The starting design is an antibody Fv modelled against small ribosomal subunit protein bS6 from Alphaproteobacteria. Its heavy chain sits over the end of a target helix and nearby loops, while its light chain lies along another helix.

Target sequence: MNKFEAVLLVSPEISNSQLNKELENFENLLANSKGKVINKENWGLKDLSFSIFNFKKAFYKYFQIEINGNEIKNLSKNLGQNDNILRHLFIRVEKHQELPTKLINEKE

Starting design: VH: QVQLVQSGAEVKKPGSSVKVSCKASGYTFSDYSISWVRQAPGQGLEWMGRINLFKGNTNYAQKFQGRVTITADKSTSTAYMELSSLRSEDTAVYYCARRLRSTGVGAALGYWGQGTTVTVSS VL: QSVLTQPPSASGTPGQRVTISCSGSSSIIGSYDVNWYQQLPGTAPKLLIYDDDERPRGVPDRFSGSKSGTSASLAISGLQSEDEADYYCAAQELNTGNLVFGGGIKLTVL

Binder residues carry H: for the heavy chain or L: for the light, and unprefixed residues belong to the target. Numbering is sequential along each chain, not by an antibody scheme.

H:Ser33, H:Asn52 and H:Arg99 converge on Asp83, H:Lys55 reaches the neighbouring backbone, and H:Phe54 rests against Phe53. The light chain meets Lys21, Asn25, Asn28 and Asn32. All structures and binding effects described here are computed, not measured. Each trial is compared with the current lead, initially the starting design.

## Trial 1

Q: In CDR-H2, H:Phe54 lies against Phe53, and in CDR-L1, the backbone of L:Ser31 hydrogen-bonds to Asn25. Might the H:p.Phe54Arg + L:p.Ser31Gln variant be expected to bind more poorly?

A: Yes, poorer binding is expected, and neither substitution is kept. The variant cannot be placed reliably on the target. Losing the aromatic contact may matter, but the two effects cannot be separated.

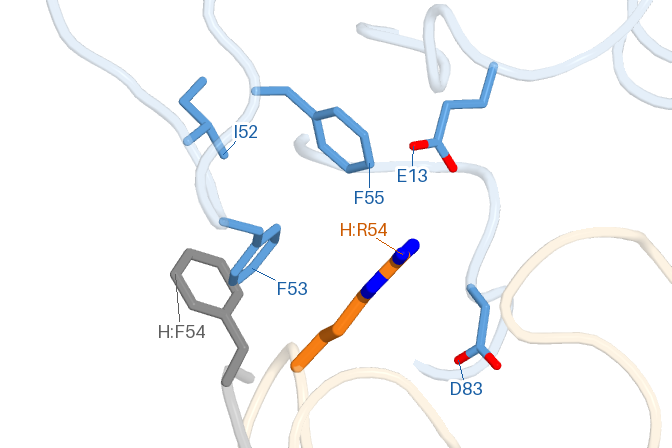
H:p.Phe54Arg is shown with the old side chain in gray, the new one in orange, and target residues including Phe53, Phe55 and Asp83 in blue. Here and below, any dashes link polar atoms that lie close in one sampled model; the description keeps to bonds found in a majority of the models.

## Trial 2

Q: L:Ser31 meets Asn25, on a target helix, through its backbone. Is the L:p.Ser31Asn variant predicted to bind less well than the current lead?

A: Yes, far less well in the prediction, so serine stays. No dependable pose emerges. An amide may fit poorly here, although a backbone contact alone does not explain so large a drop.

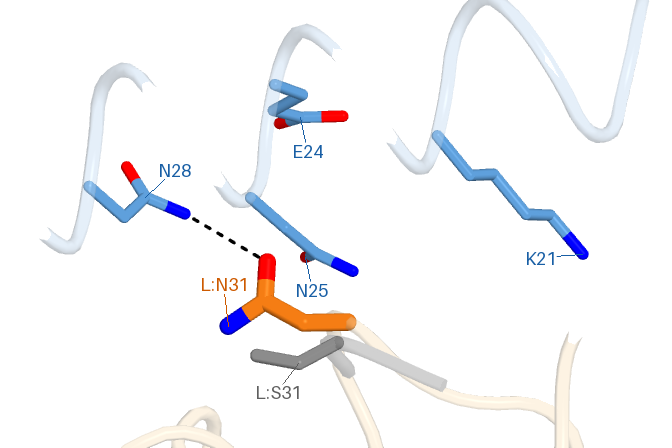
L:p.Ser31Asn is shown with Lys21, Glu24, Asn25 and Asn28.

## Trial 3

Q: H:Lys55 in CDR-H2 touches Phe53 and hydrogen-bonds to the backbone of Gly80, Asn82 and Ile85. If we introduce H:p.Lys55Glu, should we expect improvement?

A: No, expect a large decline; lysine is retained. The variant's binding position is uncertain. Lysine probably donates hydrogen bonds to carbonyl oxygens at the helix end, whereas negatively charged glutamate cannot and may be repelled.

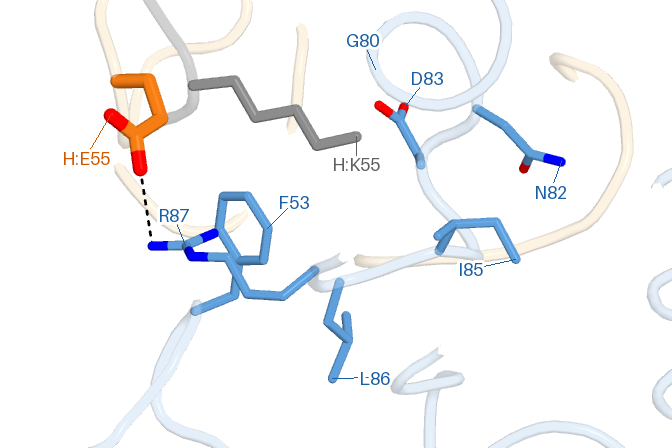
H:p.Lys55Glu is shown with Phe53, Gly80, Asn82, Asp83 and Ile85.

## Trial 4

Q: L:Gln92 in CDR-L3 has no consistent contact with the target. Would you categorise L:p.Gln92Arg as affinity-enhancing, affinity-reducing or affinity-neutral in the prediction?

A: Affinity-enhancing, as modelled, and the variant becomes the current lead. L:Arg92 rests against Asn82, and H:Thr103 gains a hydrogen bond to Glu13. The longer side chain plausibly spans a gap that glutamine leaves open.

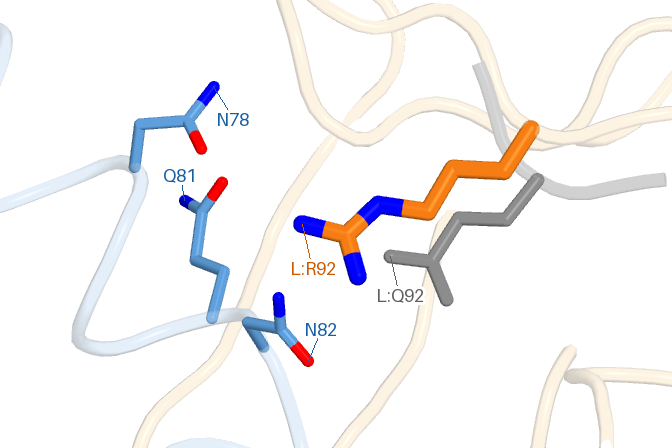
L:p.Gln92Arg is shown with Asn78, Gln81 and Asn82.

## Trial 5

Q: H:Asn52 in CDR-H2 hydrogen-bonds to Asp83, and H:Gly106 in CDR-H3 grazes Gln18. Might H:p.Asn52Gln + H:p.Gly106Asn be expected to weaken binding?

A: Yes, much poorer binding is expected, and the pair is dropped. There is no trustworthy pose to inspect. Both substitutions add bulk, so crowding at either site is possible.

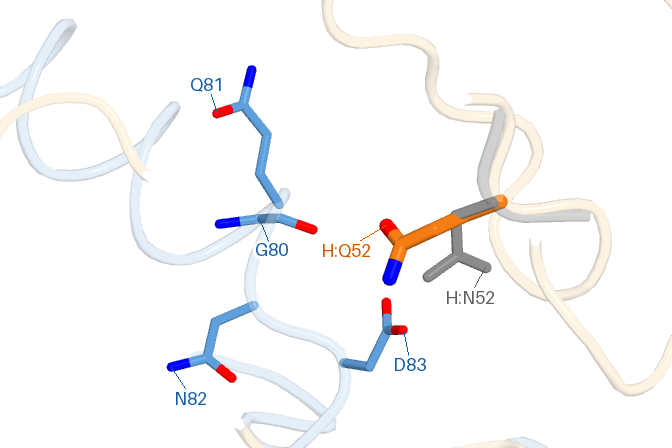
H:p.Asn52Gln is shown with Gly80, Gln81, Asn82 and Asp83, the variant overlaid on the earlier design's pose.

## Trial 6

Q: H:Val105 in CDR-H3 sits against Gln18. Is the H:p.Val105Ser variant predicted to bind less well than the current lead?

A: No, it is predicted to bind better and is carried forward. H:Ser105 lightly contacts Glu22, Asn82 and Asn84. H:Asp31 gains a hydrogen bond to Asn54 and H:Arg101 a salt bridge to Glu13, while H:Thr103 loses its bonds to Ser11 and Glu13. A small hydroxyl side chain may suit these polar surroundings and let the loop resettle.

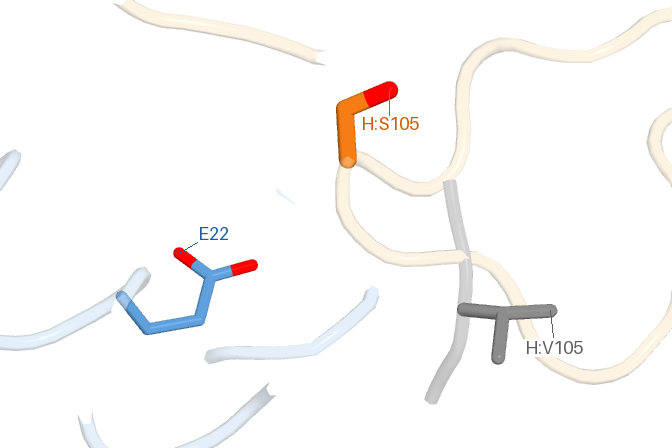
H:p.Val105Ser is shown with Glu22, the old binder overlaid on the new pose.

## Trial 7

Q: H:Asn52 still hydrogen-bonds to Asp83 in the target loop. If we introduce H:p.Asn52Ser, should we expect the binder to improve?

A: Yes, improvement is expected, and this becomes the current lead. Serine only brushes Asp83, but H:Arg50 now forms a salt bridge with it and leans on Gln81. The L:Gly97 backbone also bonds to Gln81. The likely benefit of the smaller residue is room for its neighbours to engage.

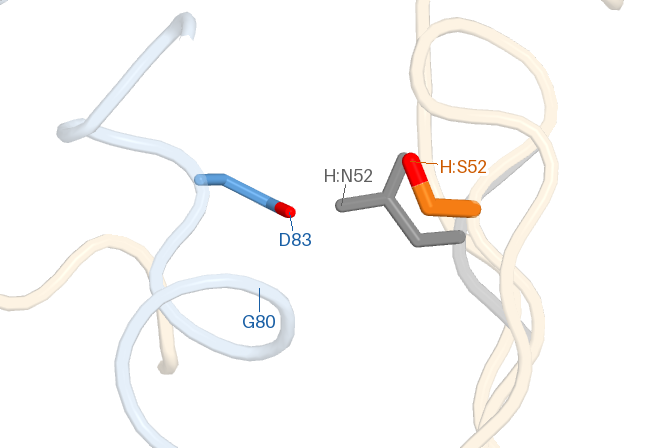
H:p.Asn52Ser is shown with Gly80 and Asp83.

## Trial 8

Q: H:Gly106 now makes only glancing contact with Asp83 and Asn84. Is H:p.Gly106Arg predicted to be affinity-enhancing, affinity-reducing or affinity-neutral?

A: Affinity-reducing in the model, so glycine stays. Arginine lies against Glu22 and Asn82, making a salt bridge and a hydrogen bond respectively, and H:Arg50 bonds to the Gln81 backbone. However, H:Arg101 loses its bridge to Glu13, and L:Gly97 and L:Asn98 lose their bonds to Gln81. Attractive local contacts seem to come at the expense of the wider fit.

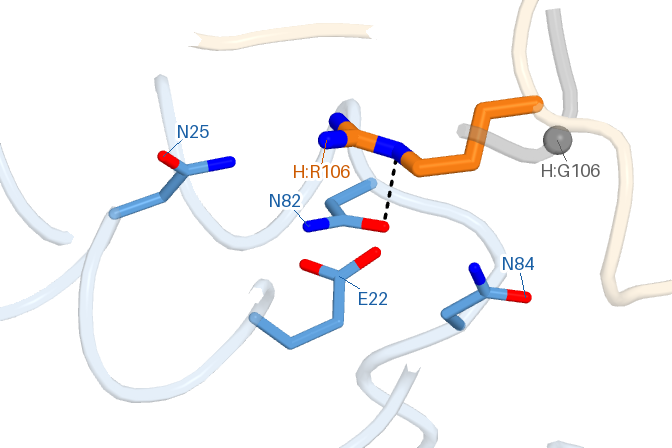
H:p.Gly106Arg is shown with Glu22, Asn25, Asn82 and Asn84.

## Trial 9

Q: H:Lys55 bonds to the backbone of Leu79, Gly80, Asn82 and Ile85 and presses against Gly80 and Leu86. L:Arg92 hydrogen-bonds to Asn78 and Asn82. Might the H:p.Lys55Phe + L:p.Arg92Lys variant be expected to bind more poorly?

A: Yes, far poorer binding is expected, and neither substitution is kept. H:Phe55 only packs against Gly80, and L:Lys92 scarcely reaches Gln81 and Asn82. H:Arg50 and H:Asn57 gain bonds to Gln81, but the H:Arg50 bridge to Asp83 goes. A phenyl ring cannot replace lysine's hydrogen bonds, though either substitution could contribute to the decline.

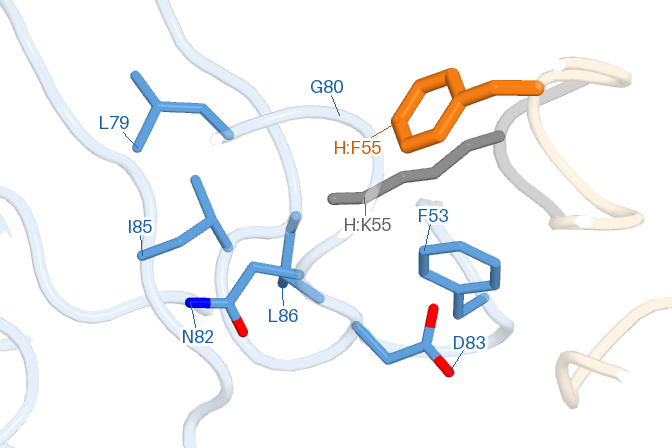
H:p.Lys55Phe is shown with Leu79, Gly80, Asn82, Ile85 and Leu86.

## Trial 10

Q: H:Ser52 is only just in contact with Asp83. Is the H:p.Ser52Gly variant predicted to bind less well than the current lead?

A: No, it is predicted to bind about as well, and serine remains. Glycine makes no lasting contact. H:Thr103 regains Ser11 and Glu13, while H:Arg101 loses its bridge to Glu13 and L:Asn98 its bond to Gln81. Small size seems to matter more here than the hydroxyl.

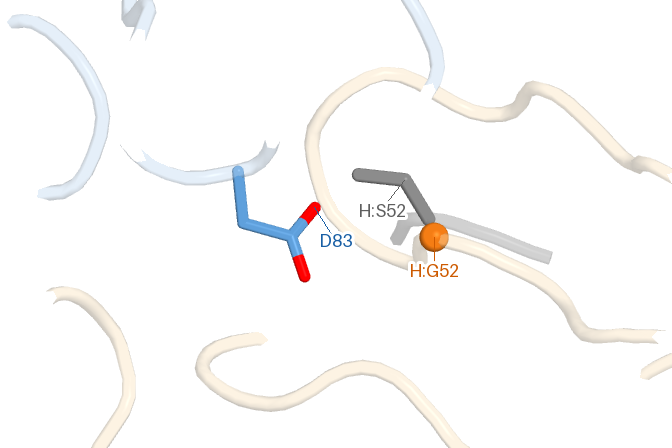
H:p.Ser52Gly is shown with Asp83.

## Trial 11

Q: L:Asn98 in CDR-L3 hydrogen-bonds to Gln81. If we introduce L:p.Asn98Thr, should we expect improvement?

A: No, expect no meaningful change; the current lead stands. Threonine merely skims Gln81, the L:Gly97 bond to that residue disappears, and H:Lys55 no longer packs against Leu86. These contacts appear to be dispensable.

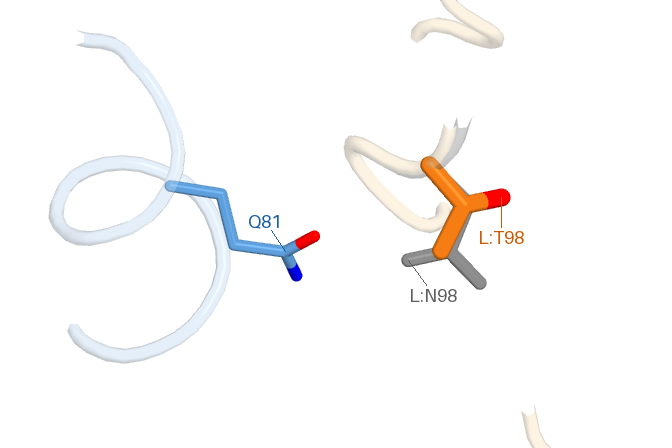
L:p.Asn98Thr is shown with Gln81.

## Trial 12

Q: H:Lys55 reaches the backbone of Leu79, Gly80, Asn82 and Ile85. How would you categorise the predicted effect of H:p.Lys55Thr: affinity-enhancing, affinity-reducing or affinity-neutral?

A: Strongly affinity-reducing, as computed, so it is not adopted. The model finds no convincing pose. Threonine is polar but short and uncharged, which suggests that this site needs lysine's reach, its charge or both.

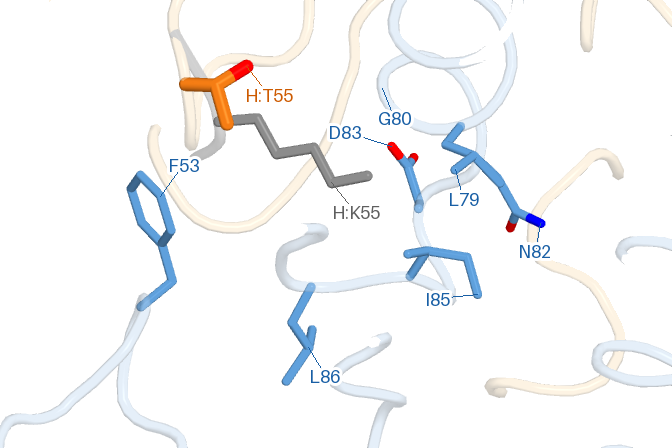
H:p.Lys55Thr is shown with Leu79, Gly80, Asn82 and Ile85, the variant overlaid on the earlier design's pose.

## Trial 13

Q: H:Ser30 in CDR-H1 grazes Phe53, and H:Ser102 in CDR-H3 hydrogen-bonds to Glu13. Might H:p.Ser30Leu + H:p.Ser102Arg be expected to weaken binding?

A: No, better binding is expected, and both substitutions join the current lead. H:Leu30 has no persistent contact, while H:Arg102 forms a salt bridge with Glu13 and lies against it and Phe55. H:Thr103 regains Ser11, and H:Arg101 gives up its bridge to Glu13. Arginine plausibly suits an acid beside an aromatic ring, but this trial alone cannot assign the credit.

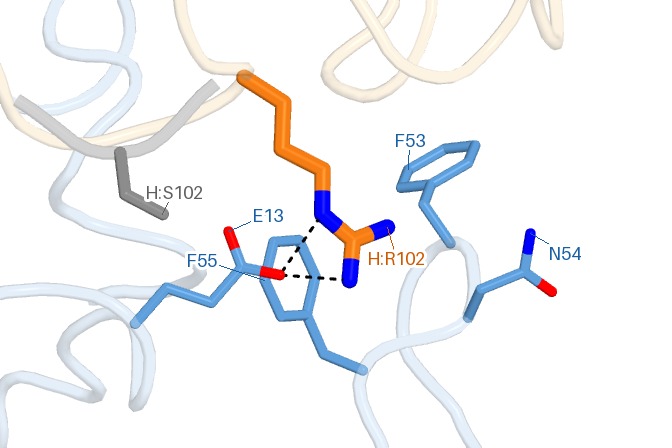
H:p.Ser102Arg is shown with Glu13, Phe53, Asn54 and Phe55, the old binder overlaid on the new pose.

## Trial 14

Q: L:Tyr32 in CDR-L1 rests on Asn25 and hydrogen-bonds to Asn82. Is the L:p.Tyr32His variant predicted to bind less well than the current lead?

A: No, about as well in the prediction, and tyrosine stays. Histidine makes only faint contact with Asn25, and L:Arg92 stops packing against Asn82. The contacts do not explain why these losses are tolerated.

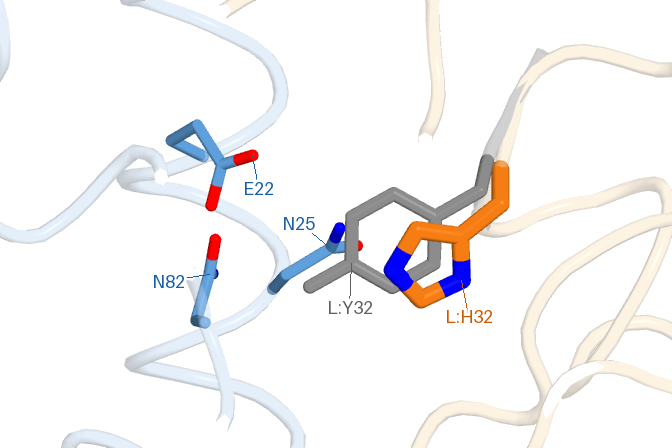
L:p.Tyr32His is shown with Glu22, Asn25 and Asn82.

## Trial 15

Q: H:Arg102 pairs with Glu13 and lies against Phe55. If we introduce H:p.Arg102Ser, should we expect the binder to improve?

A: No, expect a decline; arginine is retained. Serine hydrogen-bonds to Glu13 but misses Phe55. Among other shifts, H:Arg101 recovers its bridge to Glu13 and H:Thr103 loses its bond to Ser11. Because H:Leu30 is unchanged, this isolates a benefit from arginine, probably its combination of charge and packing.

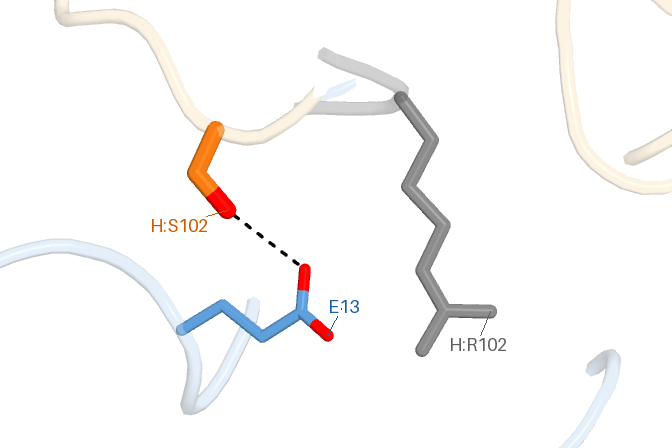
H:p.Arg102Ser is shown with Glu13, the old binder overlaid on the new pose.

## Trial 16

Q: H:Lys55 bonds to the backbone around the helix end, and H:Arg102 engages Glu13 and Phe55. Is H:p.Lys55Ala + H:p.Arg102Lys predicted to be affinity-enhancing, affinity-reducing or affinity-neutral?

A: Strongly affinity-reducing in the model, and the pair is dropped. H:Ala55 has no stable contact, and H:Lys102 turns to Phe53, packing there and bonding to its backbone. Asp83 loses its links to H:Ser33 and H:Arg50. Removing H:Lys55 is a likely cause, given the single substitutions there, but H:Lys102 may contribute.

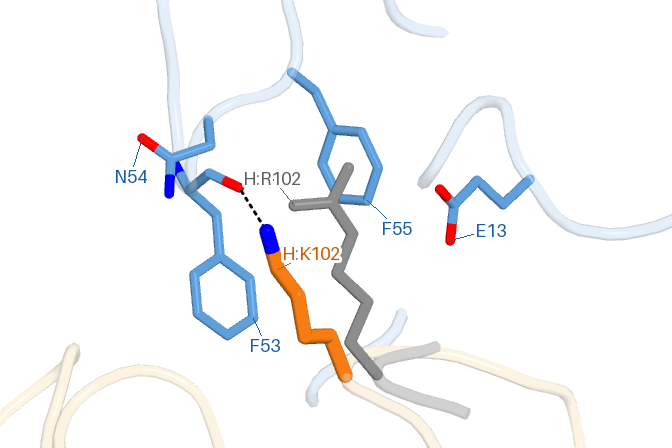
H:p.Arg102Lys is shown with Glu13, Phe53, Asn54 and Phe55.

## The resulting design

The best design of the series is the one from trial 13, predicted to bind far better than the start. It carries H:p.Ser30Leu + H:p.Asn52Ser + H:p.Ser102Arg + H:p.Val105Ser + L:p.Gln92Arg, and its interface is modelled with confidence.

Final design: VH: QVQLVQSGAEVKKPGSSVKVSCKASGYTFLDYSISWVRQAPGQGLEWMGRISLFKGNTNYAQKFQGRVTITADKSTSTAYMELSSLRSEDTAVYYCARRLRRTGSGAALGYWGQGTTVTVSS VL: QSVLTQPPSASGTPGQRVTISCSGSSSIIGSYDVNWYQQLPGTAPKLLIYDDDERPRGVPDRFSGSKSGTSASLAISGLQSEDEADYYCAARELNTGNLVFGGGIKLTVL

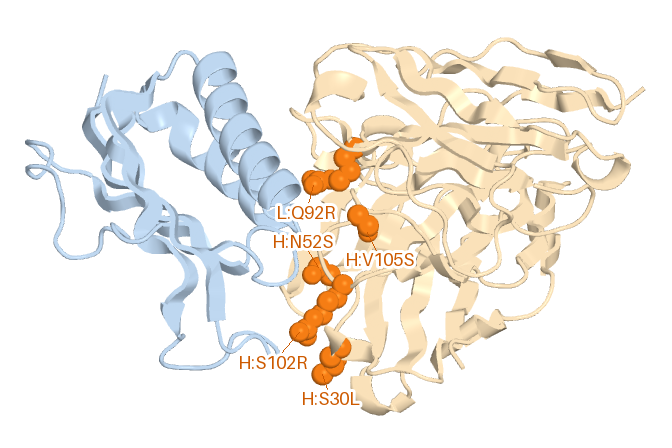
The whole final complex is shown with the target in pale blue, the binder in pale orange and the side chains that differ from the start as orange spheres.

## What this target wants

The predictions favor well-placed positive side chains. H:Lys55 bonds to the backbone where the helix ends near Gly80, and H:Arg50 and H:Arg99 pair with Asp83, supported by H:Ser33 and H:Ser52. L:Arg92 reaches Asn82, and H:Arg102 spans Glu13 and Phe55. Around them, H:Phe54 offers an aromatic ring to Phe53, and the light chain follows the helix from Lys21 to Asn32.

They also favor small residues nearby: serine or glycine at H:52, serine at H:105 and L:31, and glycine at H:106. Histidine at L:32 and threonine at L:98 are tolerated, while H:Leu30 has no demonstrated benefit of its own.

Above all, the predictions argue against replacing H:Lys55, since every variant lacking it fares far worse. They also discourage adding bulk at the small positions, even when, as at H:106, the larger residue brings a new salt bridge.